Scientist: The target is a bacterial HEPN domain-containing protein, or possibly one domain of it: MRDEIKNMLEKAERKLKSAKKLFEIGEYEDAVSRAYYAVFHAISAVLLSKGLTFSKHAQVIGAFNKEFIKTGVFPKDFTKILTRLYEDRQTGDYSYTEFPDEETTAQDIEDAQRVLSACKKYLLKLK

The starting minibinder is: QPIPMTPEEARAFIREGRRAIRRNVDAFGGFLEMADRMEDRALARRVRLALFRILAGEDNEDDD

Structure prediction before any mutation:
């Protein structure tokens, strides 16, 4: 379990690093997608620390909100961050006419970093 | 597999989701997954945003 959690967190960090590199070269659609997946892996690692796993993204988001946001373990505004990242990824994945601009992408990366850092801090305290 | 849903059907779906999620927040995942499968992407986005507002507890009581 500890190794799996470490591996998930490391994957989250790699995704966020990729998002920042993609942002630097103006690949905003891909950058937003990587920012979302960084957060997804980070919250999945936090859920796994309590023995919770799910096969669907929507279930992961719902469970994280229930177990860690509504309980006050993480800030309440994380629900809004998850909403925006989920929506911005959906737009990038399914839209051929709507693309995130520089400002939206920068905000998504900043928010993803904030969530990842909070998840990492939480997981390190459990050790 | 895309789900064709009219705006009227989407409103009913949101009402059903509100009742189910308020009873048991675990219902959120299933409703969000169905919204992701909607054929009309603009309507799907509106439905997903409504579901996320319900999840956050920022739901408009006038919709009940």
């Amino acid at each position: 379990m500890r190794d799996e959690i470490k591996n998930m967190l490391e994957k989250a960090e790699r995704k966020l690093k990729s998002a920042k590199k993609l942002f630097e070269i103006g690949e905003y659609e891909d950058a937003v997608s990587r920012a979302y997946y960084a957060v997804f892996h980070a919250i999945s690692a936090v859920l796994l620390s309590k023995g919770l796993t799910f096969s669907k993204h929507a279930q992961v988001i719902g469970a994280f909100n229930k177990e860690f946001i509504k309980t006050g373990v993480f800030p309440k505004d994380f629900t809004k961050i998850l909403t925006r990242l989920y929506e911005d990824r959906q737009t990038g994945d399914y839209s051929y006419t709507e693309f995130p601009d520089e400002e939206t992408t920068a905000q998504d990366i900043e928010d993803a970093q904030r969530v990842l850092s909070a998840c990492k801090k939480y997981l390190l305290k459990l050790k | 597999q895309p789900i064709p849903m009219t705006p009227e059907e989407a409103r009913a779906f949101i009402r059903e989701g509100r009742r189910a999620i308020r009873r048991n927040v675990d219902a959120f995942g299933g409703f969000l997954e169905m919204a992701d499968r909607m054929e009309d992407r603009a309507l799907a986005r509106r439905v997903r945003l409504a579901l996320f507002r319900i999840l956050a507890g920022e739901d408009n009581e006038d919709d009940d």

Colleague: All structures and effects here come from computational predictions, not measurements.

Scientist: In the binder's second helix, Asp26 forms a salt bridge with the target's Lys66. What does D26S do?

Colleague: Predicted affinity falls. Serine hardly reaches Lys66, and losing the charge pairing probably explains the drop. The starting design remains the running best.

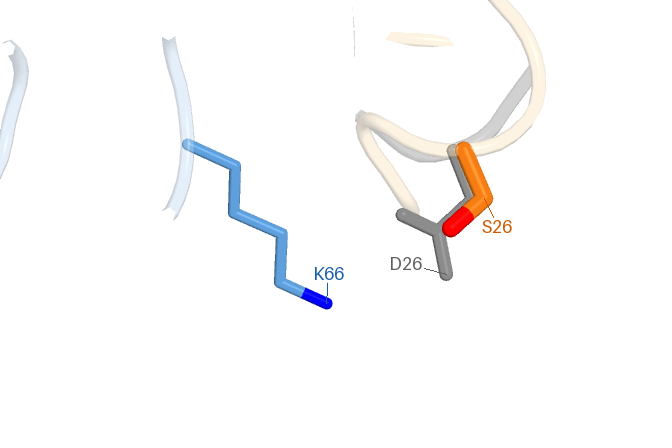
D26S beside the target's Lys66, with the old side chain gray, the new one orange and target residues blue. The close-ups each come from a single predicted structure, whose polar contacts are dashed; the text counts only contacts that most of the models share.

Scientist: The binder's Phe28 rests against the target's Gly62. What about F28N?

Colleague: That is computed to be very unfavorable, with no reliable placement for the binder. Glycine leaves an exposed patch of helix that a broad ring can cover, and a small, polar asparagine probably cannot. Phe28 stays.

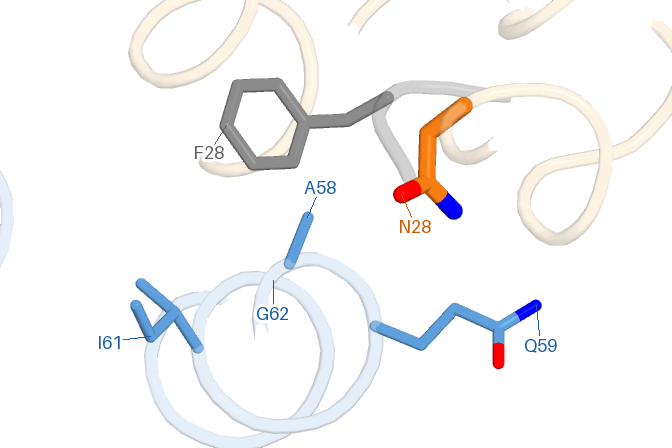
F28N with the target's Ala58, Gln59, Ile61 and Gly62.

Scientist: In the binder's third helix, Ala56 sits against the target's Thr79. How does A56T fare?

Colleague: Predicted affinity falls sharply, so Ala56 is kept. The binding arrangement becomes uncertain, perhaps because a branched side chain crowds a space suited to a methyl group.

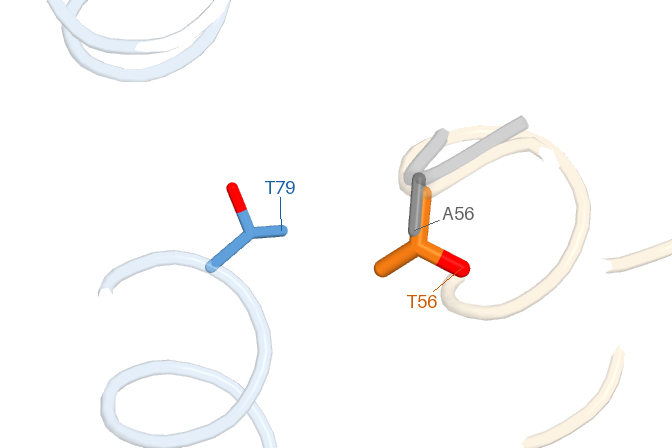
A56T next to the target's Thr79.

Scientist: The binder's Arg48 lies along the target's Tyr86, Glu87 and Gln90, and makes a salt bridge with Glu87. What happens with R48Y?

Colleague: The mutation is computed to be strongly unfavorable and is dropped. No dependable complex emerges. Tyrosine offers packing surface, but it lacks the charge and flexibility that presumably suit this spot.

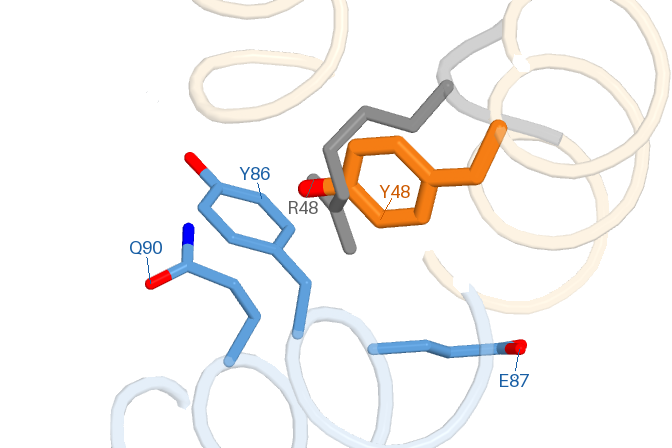
R48Y with the target's Tyr86, Glu87 and Gln90.

Scientist: And R48Q, replacing that same partner of the target's Glu87 with a flexible, polar residue?

Colleague: Predicted affinity falls steeply here too, and the binder's position is unresolved. Glutamine can hydrogen bond, but it is shorter and neutral, which suggests that polarity alone is insufficient. Arg48 stays.

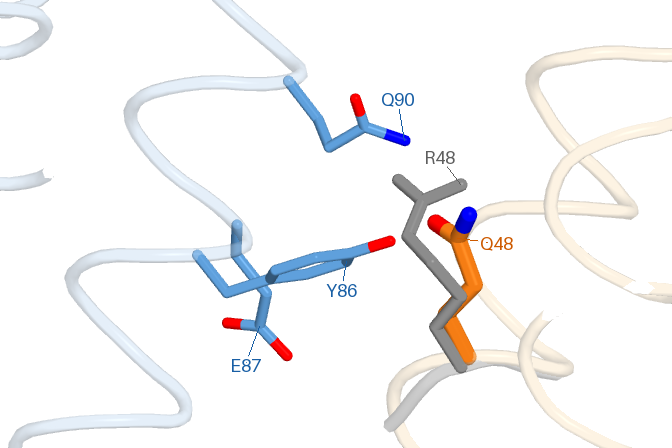
R48Q with the target's Tyr86, Glu87 and Gln90.

Scientist: The binder's Leu32, in the second helix, touches the target's Ala58 and Tyr86. What comes of L32I?

Colleague: Predicted affinity rises, and this mutant becomes the running best. Isoleucine keeps the same partners. Elsewhere, the binder's Arg41 gains a hydrogen bond to the target's Gln90, and the binder's Leu55 meets the target's Gly62. The different branching may let the helices settle a little differently.

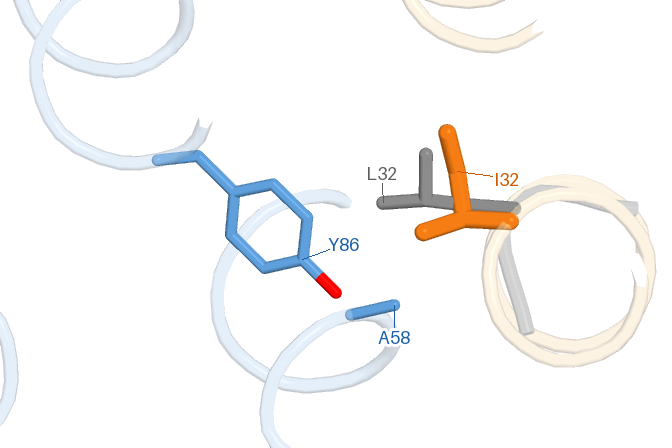
L32I with the target's Ala58 and Tyr86.

Scientist: The binder's Glu58, in a loop, forms a salt bridge with the target's Lys80. Does E58D matter?

Colleague: Predicted affinity is essentially unchanged, and Glu58 is retained. The shorter aspartate only grazes Lys80, so this bridge probably contributes little, though the preserved negative charge could still help at a distance.

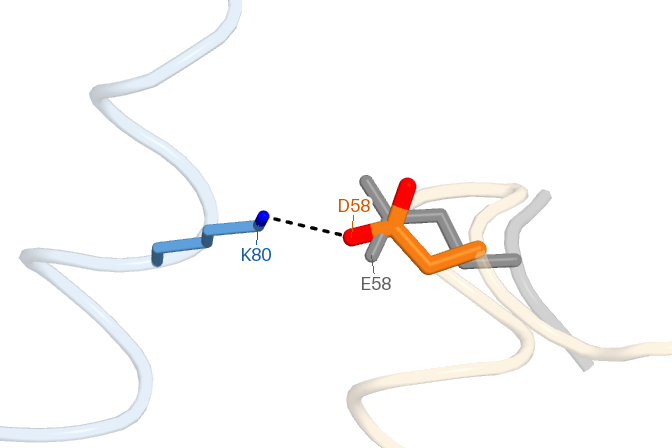
E58D near the target's Lys80.

Scientist: Back at the binder's Ala56, which contacts the target's Thr79, what does A56G do?

Colleague: It is computed to be unfavorable, so alanine stays. Glycine merely brushes the target's Lys70 and Thr79. Removing the methyl group likely costs packing and may loosen the helix.

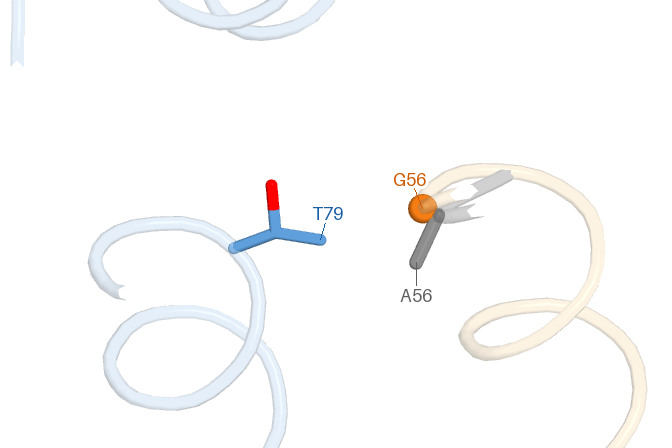
A56G next to the target's Thr79.

Scientist: In the running best, the third helix's Arg45 leans on the target's Glu87. How about R45V?

Colleague: Predicted affinity falls, and the mutation is left behind. Valine scarcely touches Glu87, and the binder's Arg41 loses its hydrogen bond to the target's Gln90. A long, positive side chain probably suits this acidic neighbor better.

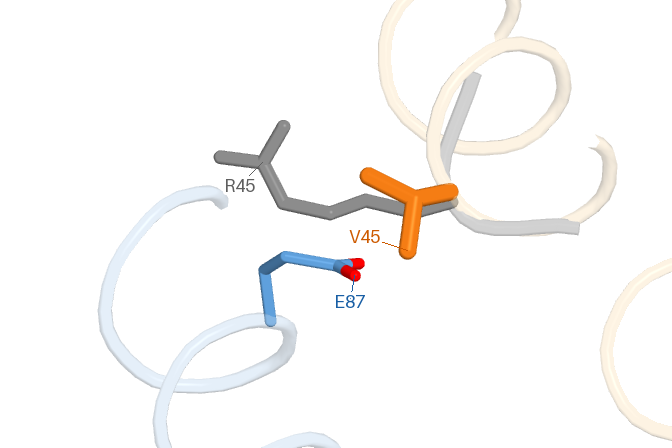
R45V beside the target's Glu87.

Scientist: The binder's Leu55 touches the target's Gly62 and Asn65, with a backbone hydrogen bond to Asn65. What is the effect of L55I?

Colleague: This one is computed to be favorable and joins L32I in the running best. Isoleucine keeps the hydrogen bond and packing with Asn65 but gives up Gly62. Its shape may fit better, although the contacts do not explain the gain.

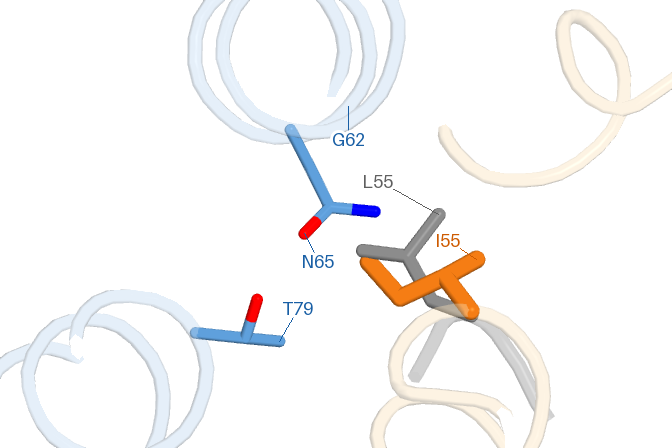
L55I with the target's Gly62, Asn65 and Thr79.

Scientist: With both isoleucines present, what does A56T do where the binder's alanine meets the target's Thr79?

Colleague: Predicted affinity again falls a long way, so Ala56 stays. Threonine still touches Thr79, and the binder's Glu33 and Glu58 gain packing against the target's Ala58 and Lys80, respectively. However, the binder's Phe52 loses the target's Ile61, and the binder's Ile55 loses its backbone hydrogen bond to Asn65. The added bulk seems to displace the helix.

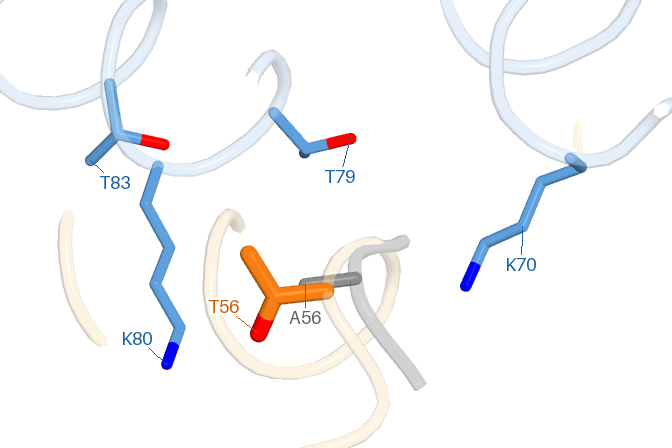
A56T with the target's Lys70, Thr79, Lys80 and Thr83.

Scientist: The binder's Ile55 packs against the target's Asn65 and hydrogen bonds to it through the backbone. What about I55A?

Colleague: The computed effect is highly unfavorable, leaving no trustworthy binding arrangement. Alanine has the same backbone atoms, so the larger hydrophobic side chain that leucine and isoleucine both supply probably matters. Ile55 is kept.

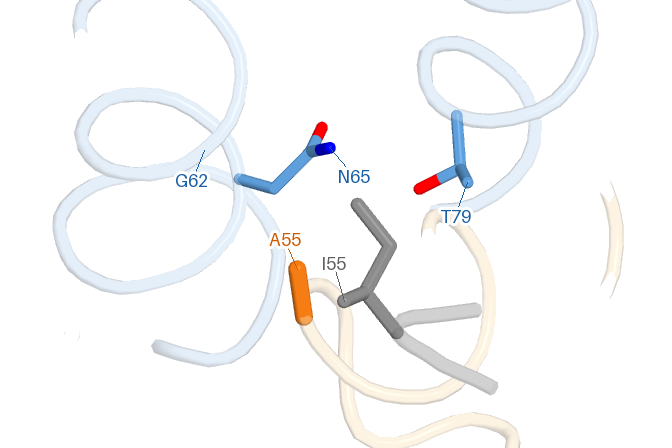
I55A with the target's Gly62, Asn65 and Thr79.

Scientist: The binder's Arg48 still spans the target's Tyr86, Glu87 and Gln90. How does R48S turn out?

Colleague: A large fall in predicted affinity rules it out, and the binder cannot be placed with confidence. Serine presumably lacks both the reach for that packing and the charge for the Glu87 salt bridge.

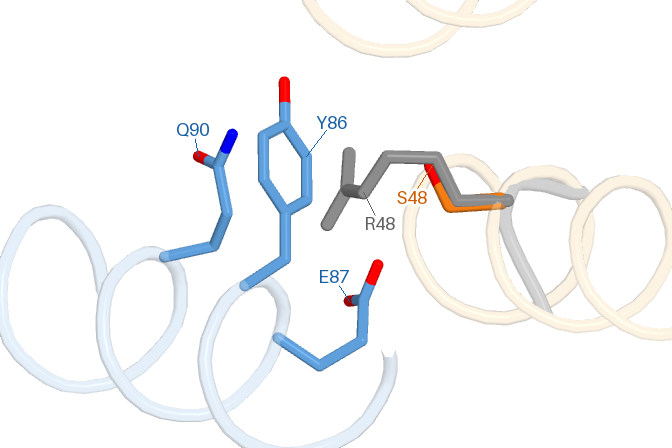
R48S laid onto the earlier design's pose, with the target's Tyr86, Glu87 and Gln90.

Scientist: The binder's Phe52, in the third helix, contacts the target's Ile61, Thr83 and Tyr86. What follows from F52G?

Colleague: Predicted affinity falls drastically, with no convincing complex. Removing the ring probably empties a hydrophobic space between the target's helices, and glycine may also weaken the binder's own helix. Phe52 stays.

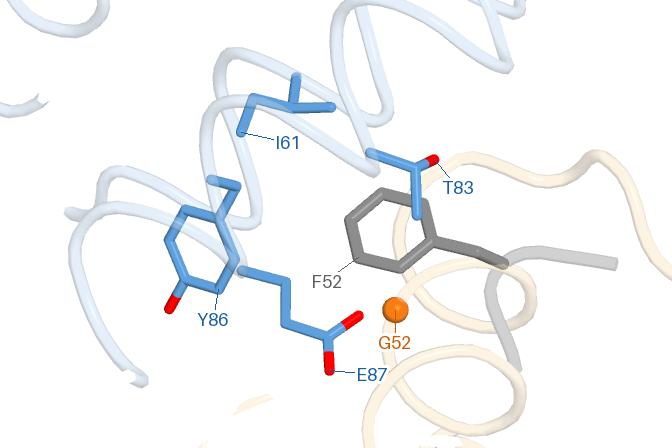
F52G with the target's Ile61, Thr83, Tyr86 and Glu87.

Scientist: In the binder's second helix, Gly29 makes only faint contact with the target's Ala58 and Gln59. What does G29A do?

Colleague: Predicted affinity rises, so it enters the running best. Alanine nestles against both residues. Its methyl group likely fills a small gap, and alanine also favors a helix more than glycine does.

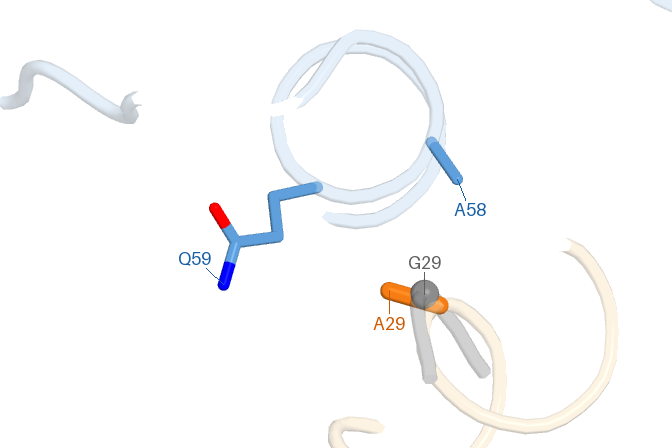
G29A with the target's Ala58 and Gln59.

Scientist: In that design, Arg48 keeps its contacts with the target's Tyr86, Glu87 and Gln90, salt bridge included. How does R48Y fare there?

Colleague: It is once more computed to be very unfavorable and is not adopted. The binder's placement is again uncertain, suggesting that gains elsewhere cannot make up for losing this arginine.

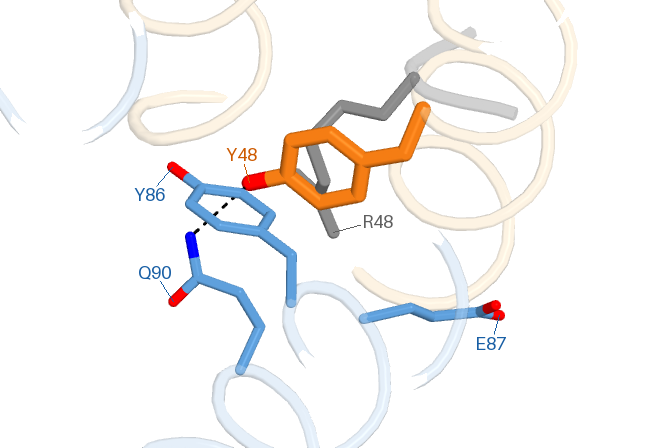
R48Y in the Ala29 design, with the target's Tyr86, Glu87 and Gln90.

Scientist: Which design is best overall?

Colleague: The one carrying G29A, L32I and L55I. Its predicted affinity is far above the start's, and its interface is modelled with confidence: QPIPMTPEEARAFIREGRRAIRRNVDAFAGFIEMADRMEDRALARRVRLALFRIIAGEDNEDDD

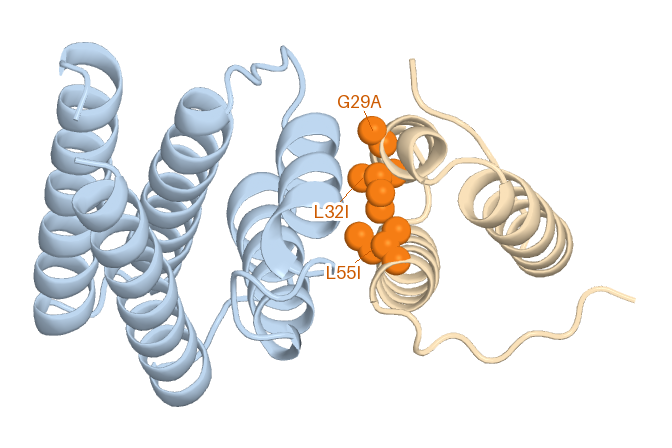
The whole final complex, with the target pale blue, the binder pale orange and the side chains that differ from the start as orange spheres.

Scientist: So what does this target want from a binder?

Colleague: The predictions favor hydrophobic packing from the binder's second and third helices. Phe28 covers the target's Gly62, while Phe52 meets its Ile61, Thr83 and Tyr86. Isoleucine beats leucine at binder position 32, against Ala58 and Tyr86, and at 55, against Asn65. Alanine suits the small spaces at binder positions 29 and 56.

They also favor complementary charges: the binder's Arg48 and Arg45 by the target's Glu87, and the binder's Asp26 by Lys66. The binder's loop position 58 tolerates either acidic residue. The binder's Asp36 hydrogen bonds to the target's Tyr86 and Gln90, but its importance is untested.

On these predictions, avoid replacing Arg48, stripping the large side chains from binder positions 28, 52 and 55, neutralizing Asp26 or Arg45, and putting threonine or glycine at 56.